Client: What chemical problem does this site pose?

Consultant: The target is a hybrid signal transduction histidine kinase and diguanylate cyclase/phosphodiesterase from Alcanivoracaceae, possibly just one domain of it. Its helices present valine, leucine and methionine beside charged and polar groups, so a binder must cover greasy surface without stranding charges away from water. Every structure and outcome here is computed, not measured.

Client: The target sequence is MSRQEAVDLAVIQELKEVMGADFPRLVVSFVKDGEQRLRAIQGGLVAADVEVVRQQAHSFKGSSGNLGAVRVSALCLEMESAARDGDLAVAASLFDPLREAFESARMRLESL

The starting 64-residue minibinder is MDDLNNFEKIILDIIREYADEGDDDDEVIEKLLNQPDNPDARLFKVFYRRDPEAAYALIRYAKQ

Computed backbone of the complex, before any changes:
């Protein structure tokens, strides 16, 4: 029941091994991308633009999954599905959990 | 077709470094899998192992 589910350490360990000294650059790139995606999602929610929300959640799902940010990826999947169904209320309800999951993943990634 | 995420852009750059004009998708894969050990080749191998369909899609995108 650990809150360590924010990241998949096996995925991260493999990336650290393959990237070596370049791994911090991967983290910086992911953090910048995630901050931009969260801003775009929020803007889409405010504008009731379900297609923007779907597109951004889809992209963020992919980048977060590849980096081992598994909670972020799971929430993005839920948000993408809600947006695809046109359910803006459900998509909006996922934003704060998504932002919190991203900050948790960011903190773990930056401490490694 | 959704926009490429940041991780996919990194992989795309790697693909473009090694792909030659005229390579088919499998030839590009083989070139990357047979590279001397280096960080780019290793990162591509991880991406390919985790999602082969995404790797093929990026290769097709690179040929545009």
């Amino acid at each position: 029941m650990s809150r360590q589910e924010a990241v998949d350490l096996a995925v991260i360990q493999e990336l650290k091994e393959v990237m070596g000294a370049d791994f911090p650059r991967l983290v910086v790139s992911f953090v910048k991308d995630g901050e931009q995606r969260l801003r775009a999602i929020q803007g889409g929610l405010v504008a009731a633009d379900v297609e923007v929300v779907r597109q951004q959640a889809h992209s963020f799902k992919g980048s977060s999954g590849n980096l081992g940010a598994v909670r972020v990826s799971a929430l993005c999947l839920e948000m993408e599905s809600a947006a695809r169904d046109g359910d803006l209320a459900v998509a909006a309800s996922l934003f704060d959990p998504l932002r919190e999951a991203f900050e948790s993943a960011r903190m773990r990634l930056e401490s490694l | 077709m959704d926009d490429l995420n940041n991780f996919e852009k990194i992989i795309l750059d790697i693909i473009r470094e090694y792909a030659d004009e005229g390579d088919d998708d499998d030839e590009v894969i083989e070139k990357l899998l047979n590279q001397p050990d280096n960080p780019d080749a290793r990162l591509f191998k991880v991406f390919y192992r985790r999602d082969p369909e995404a790797a093929y899609a990026l290769i097709r995108y690179a040929k545009q």

Each step mutates the template, the best binder so far. Is binding predicted to rise with L4M in a loop and P39A in helix 3?

Consultant: The starting binder has no reliable pose, so neither residue has known partners. Predicted binding stays flat. The variant is equally unsettled, and the template stands.

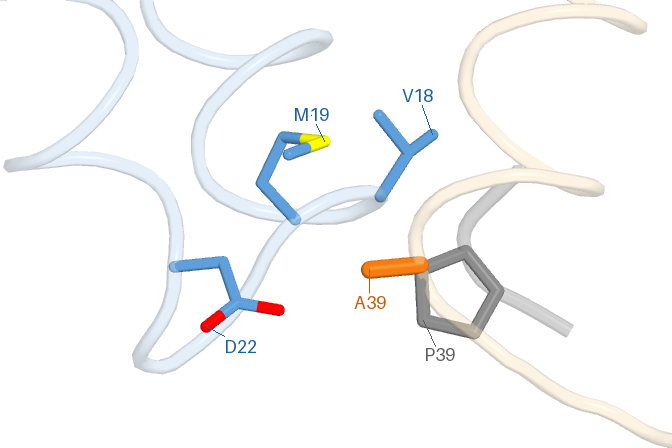
Binder P39A near target V18, M19 and D22, with the old side chain gray, the new one orange and target residues blue. Only one of the repeated predictions is pictured each time, with dashes for its possible hydrogen bonds; only those that persist from model to model count as bonds in the text.

Client: Does N6S, in helix 1, disrupt association?

Consultant: N6 likewise has no assignable contacts. No, predicted association is promoted, and this becomes the template. A pose emerges with S6 against target D33, perhaps because a small hydroxyl side chain fits beside that carboxylate.

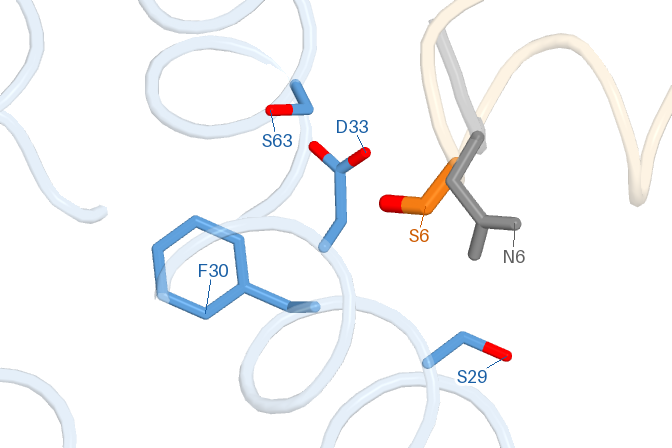
Binder N6S with target S29, F30, D33 and S63.

Client: How do R42M and L43F, in helix 3, affect recognition?

Consultant: R42 lies against target V18 and hydrogen-bonds to its backbone, while L43 rests on target M19 and L26. Predicted recognition looks essentially the same, so neither is kept. The pose differs, with M42 on target R25 and L26, and F43 on L15, M19, L26, N66 and L67. One arrangement seems to replace another without gain.

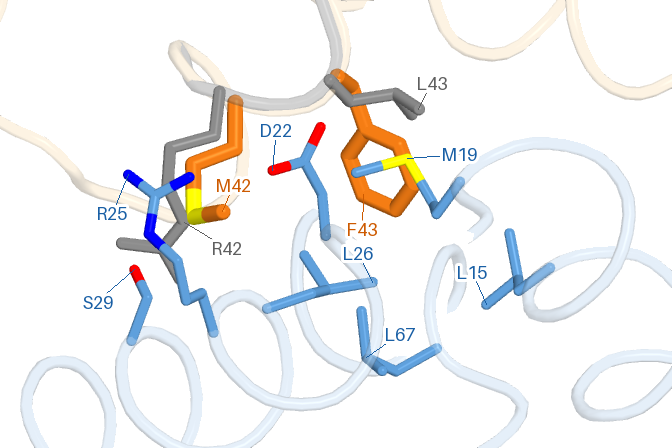
Binder L43F and R42M, with the old binder overlaid on the new pose, among target L15, M19, D22, R25, L26, S29 and L67.

Client: Does binding rise with Q35D and V46W?

Consultant: Loop residue Q35 has no lasting partner, and V46, in helix 3, touches target E14 and V18. Yes, predicted binding rises sharply, and both enter the template. W46 covers target V11, L15 and V18 and hydrogen-bonds to E14, although binder R49 and R50 lose their salt bridges to E14. An indole offers both a broad greasy face and an NH donor. With D35 making no steady contact, tryptophan is the likelier cause, but it is not isolated.

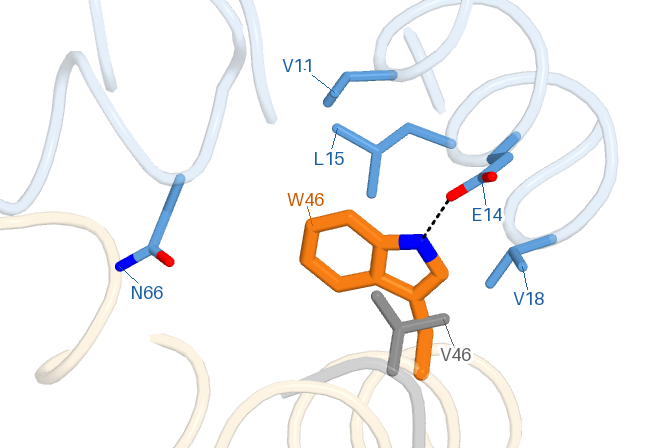
Binder V46W with target V11, E14, L15, V18 and N66.

Client: Does I10S disrupt association?

Consultant: I10, in helix 1, sits against target L26. Yes, predicted association is severely disrupted, and isoleucine stays. Serine hardly reaches L26, and binder N5 leaves target G62. That leucine probably needs a substantial nonpolar partner.

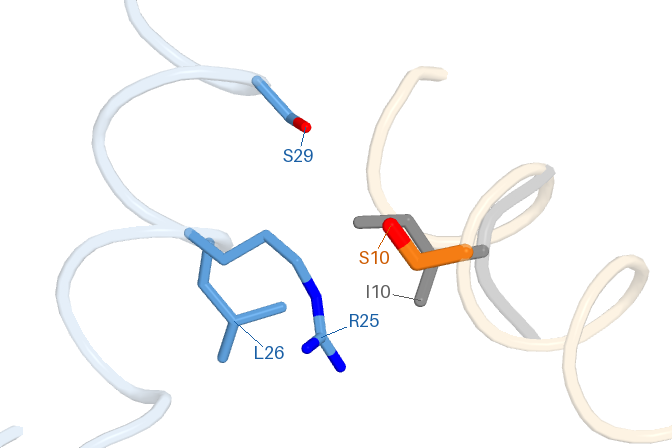
Binder I10S with target R25, L26 and S29.

Client: What do S6T and W46M do to recognition?

Consultant: S6 hydrogen-bonds to target D33, and W46 spans V11, L15 and V18 while bonding to E14. Predicted recognition suffers, and both are dropped. The pose shifts, taking T6 to target L26 and S29, while M46 touches only E14 and L15. Methionine lacks the indole's breadth and donor, but threonine's extra methyl may also matter.

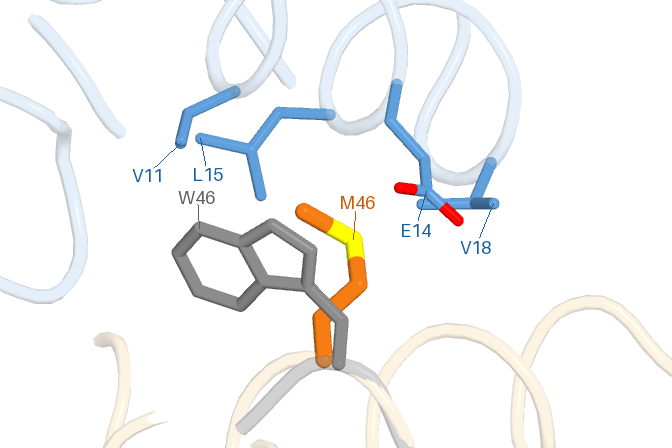
Binder W46M, with the old binder overlaid on the new pose, near target V11, E14, L15 and V18.

Client: Does binding rise after P39F?

Consultant: P39 now rests on target M19. No, predicted binding falls steeply, so proline stays. No dependable pose remains. The ring may be too bulky here, or proline may help shape helix 3; the earlier alanine, in an already unplaced binder, cannot settle which.

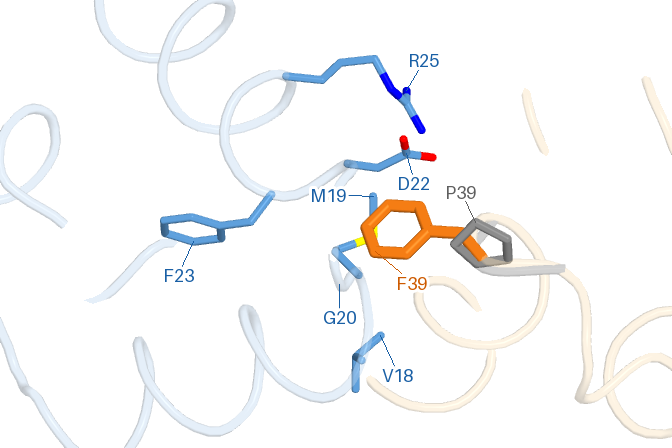
Binder P39F, overlaid on the earlier design's pose, with target V18, M19, G20, D22, F23 and R25.

Client: Do S6D and F7R disrupt association?

Consultant: S6 bonds to target D33, and F7, also in helix 1, lies on target S63 and N66. Yes, predicted association is badly disrupted, and the template stands. The pose becomes uncertain. Aspartate could repel D33, and arginine puts a charge where a ring fitted, so either could be responsible.

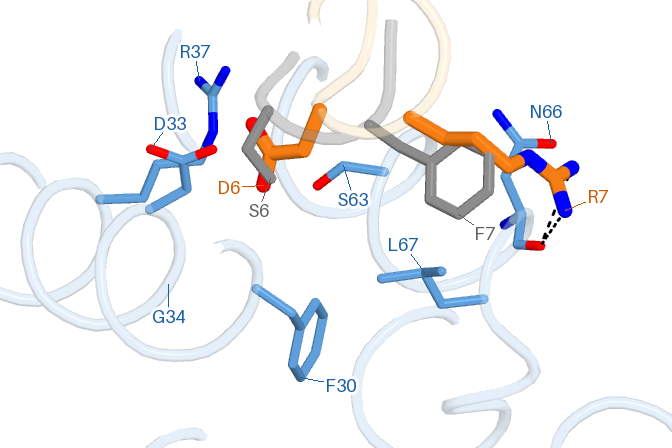
Binder S6D and F7R with target F30, D33, G34, R37, S63, N66 and L67.

Client: How does recognition respond to L4I and L43E?

Consultant: L4 grazes target R37, and L43 covers M19 and L26. Predicted recognition suffers greatly, and neither is kept. The binder has no settled placement. A carboxylate on that greasy patch, near target D22, is the likelier culprit, though the mutations are not separated.

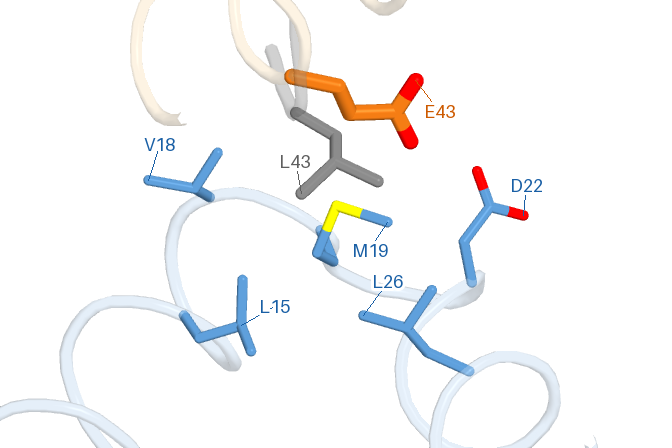
Binder L43E with target L15, V18, M19, D22 and L26.

Client: Does binding rise with the loop mutations D2E and L4P?

Consultant: D2 has no regular partner, and L4 only brushes target R37. Yes, predicted binding rises, and both join the template. E2 forms a salt bridge with target R54 and lies against H58, plausibly thanks to its extra methylene. P4 holds no steady contact but might stiffen the loop, so credit cannot be assigned. Binder P39 loses its contact with target M19.

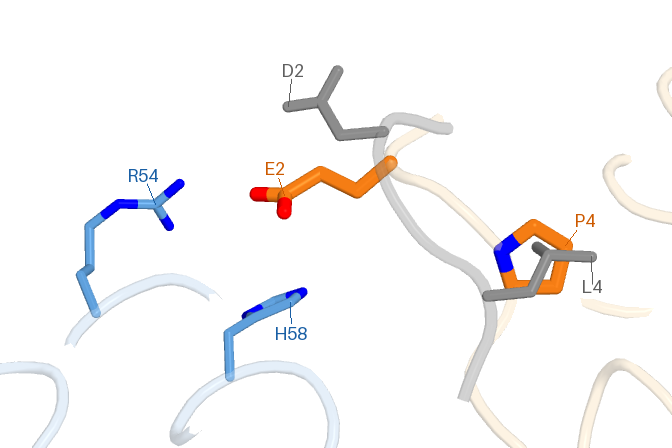
Binder D2E and L4P with target R54 and H58.

Client: Does E8I disrupt association?

Consultant: E8, in helix 1, just grazes target N66. Yes, predicted association is strongly disrupted, and glutamate stays. I8 still grazes N66, but binder S6 loses its hydrogen bond to target D33, while binder D3 pairs with target R37. The local contacts explain little; the effect may be indirect, through the helix's shape or position.

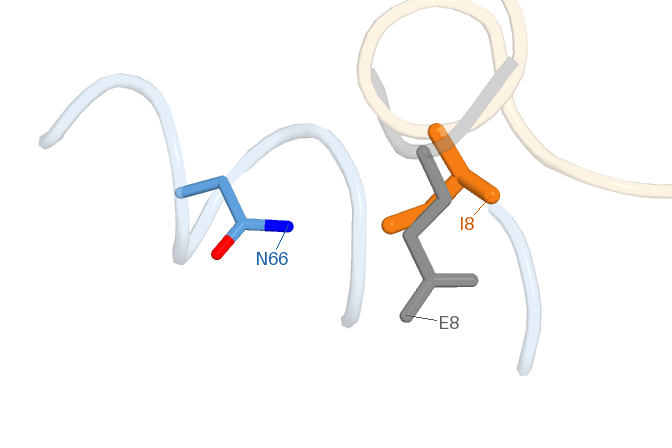
Binder E8I with target N66.

Client: What happens to recognition with E8A and L43M?

Consultant: E8 brushes target N66, and L43 now touches V18, M19 and L26. Predicted recognition suffers greatly, and both are discarded. No reliable pose is left. Methionine may fit less snugly than leucine, but replacing E8 was already costly by itself.

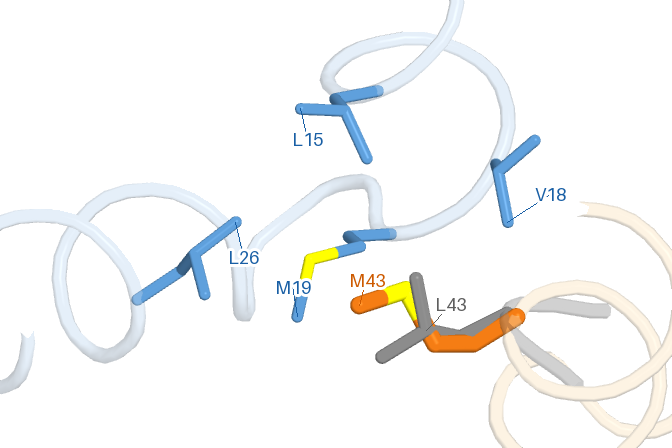
Binder L43M with target L15, V18, M19 and L26.

Client: Does binding rise after F7Q?

Consultant: F7 lies across target S63 and N66. No, predicted binding drops sharply, so phenylalanine stays. The binder loses its defined pose. Although those partners are polar, they seem to suit a flat nonpolar ring better than a flexible polar chain, consistent with the arginine variant.

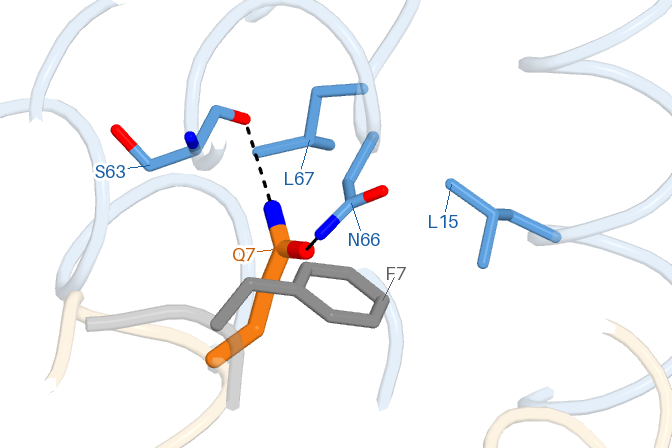
Binder F7Q with target L15, S63, N66 and L67.

Client: Do E21K and N38I disrupt association?

Consultant: Both positions are in loops, without steady target contact. Yes, predicted association is heavily disrupted, and the template stands. Neither new residue finds a partner, so contacts do not explain the loss. Altered charge or loop shape is only a guess.

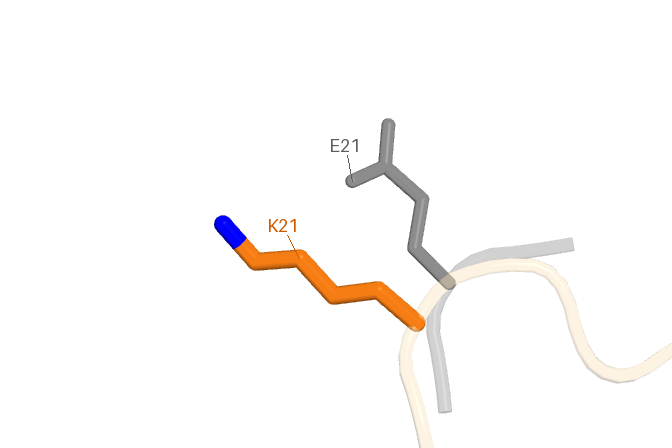
Binder E21K, with no target residue close enough to draw.

Client: How do E8D and R42Y affect recognition?

Consultant: E8 grazes target N66, while R42 lies on V18 and bonds to its backbone. Predicted recognition suffers, and neither is kept. D8 has no steady partner, and Y42 only skims V18, without the hydrogen bond. The binder's S6 bond to target D33 and F7 contact with S63 also go. Arginine's lost donor may matter, as may aspartate's poorer helix formation.

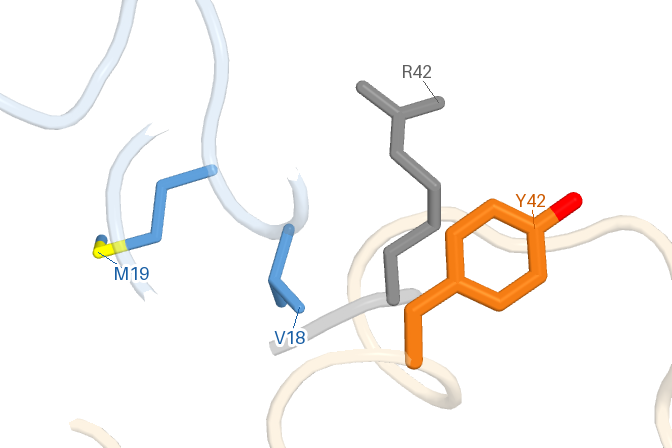
Binder R42Y with target V18 and M19.

Client: Does binding rise after L43V?

Consultant: L43 spans target V18, M19 and L26. No, predicted binding falls steeply, and leucine stays. The pose is no longer trustworthy. This lone mutation suggests that being greasy is not enough, since valine is shorter and less suited to a helix.

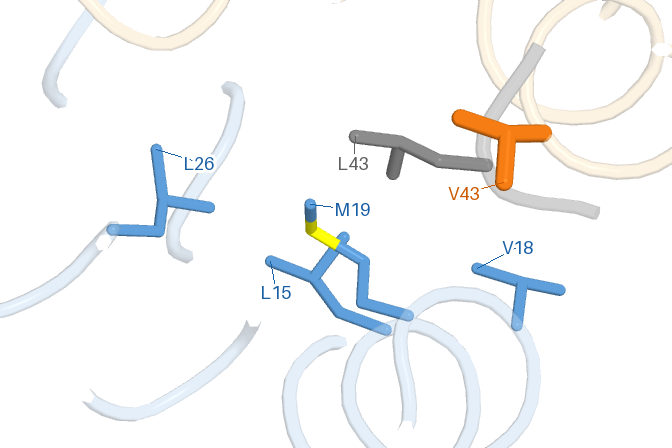
Binder L43V with target L15, V18, M19 and L26.

Client: Do L43F and F47Y disrupt association?

Consultant: L43 covers target V18, M19 and L26, and F47, also in helix 3, brushes N66. Yes, predicted association is severely disrupted, and both are dropped. F43 keeps V18 and M19 but loses L26, Y47 still brushes N66, and binder E2 loses its salt bridge to target R54. F43 was tolerated earlier with R42M in another pose, so it may fit this arrangement poorly, or tyrosine's hydroxyl may be responsible.

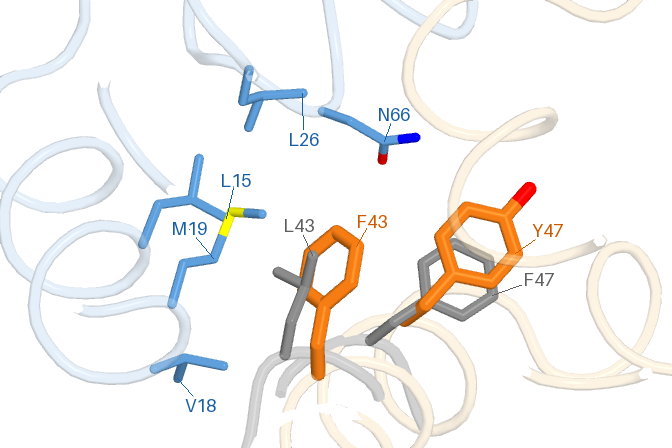
Binder L43F and F47Y with target L15, V18, M19, L26 and N66.

Client: What do S6A and L43K do to recognition?

Consultant: S6 bonds to target D33, and L43 bridges V18, M19 and L26. Predicted recognition suffers, and the template stands. In a shifted pose, A6 merely skims target L26 and S29. K43 keeps V18 and M19 and gains a salt bridge with D22, which apparently cannot offset the combined losses, including L43's contact with L26 and the bonds to target D33 and R54.

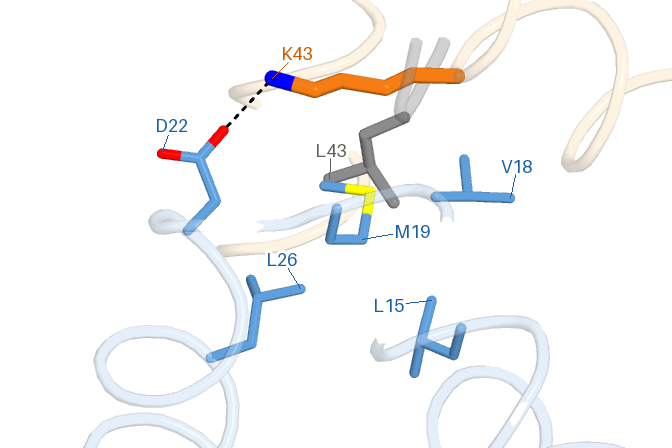
Binder L43K with target L15, V18, M19, D22 and L26.

Client: Does binding rise after D25E?

Consultant: D25, in helix 2, has no lasting target contact. No, predicted binding stays flat, so aspartate stays. E25 finds no partner either, as might be expected for a conservative swap away from the interface.

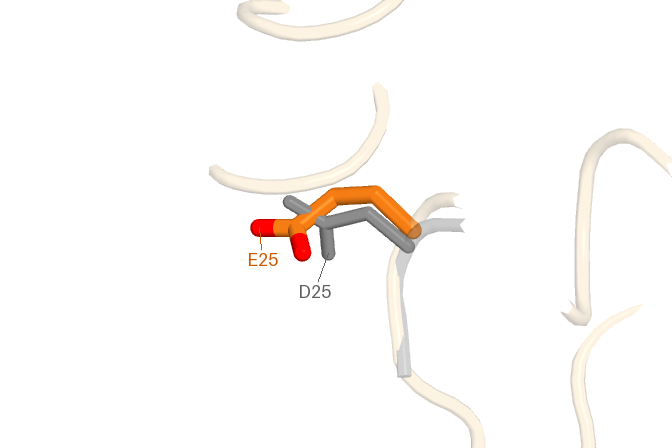
Binder D25E, with no target residue close enough to draw.

Client: Which design is best overall?

Consultant: The one carrying D2E, L4P, N6S, Q35D and V46W, which has a confidently modelled interface and far better predicted binding than the start. Its sequence is MEDPNSFEKIILDIIREYADEGDDDDEVIEKLLNDPDNPDARLFKWFYRRDPEAAYALIRYAKQ

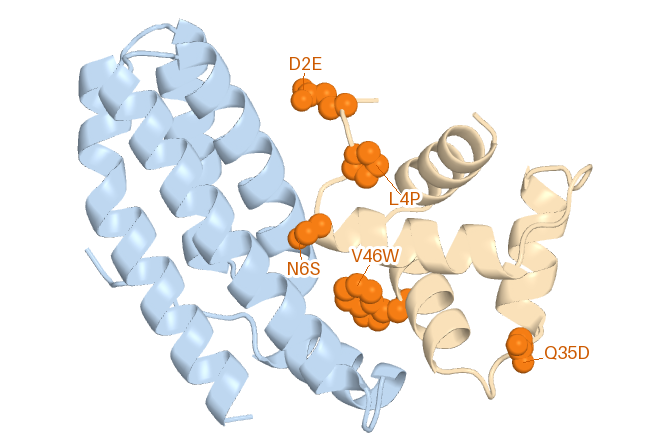
The final complex, with the target pale blue, the binder pale orange and side chains that differ from the start as orange spheres.

Client: So what does this target want from a binder?

Consultant: The predictions favor well-fitted nonpolar side chains: tryptophan at binder position 46 over target V11, L15 and V18, leucine at 43 across V18, M19 and L26, isoleucine at 10 against L26, and phenylalanine at 7 on S63 and N66. Lone mutations support 7, 10 and 43, while the evidence for 46 comes from pairs.

Around these, they favor polar groups with the right reach: binder S6 to target D33, E2 to R54, R42 to the V18 backbone, and W46's donor to E14. Binder N5 also rests on target S59, G62 and S63, and binder D40 pairs with target R25.

They disfavor shrinking I10 or L43, making position 7 polar, putting a bulky ring at 39 and, less certainly, placing acids at 6 or 43. They also favor keeping E8 and treating the loops cautiously, because residues with little or no target contact can still matter.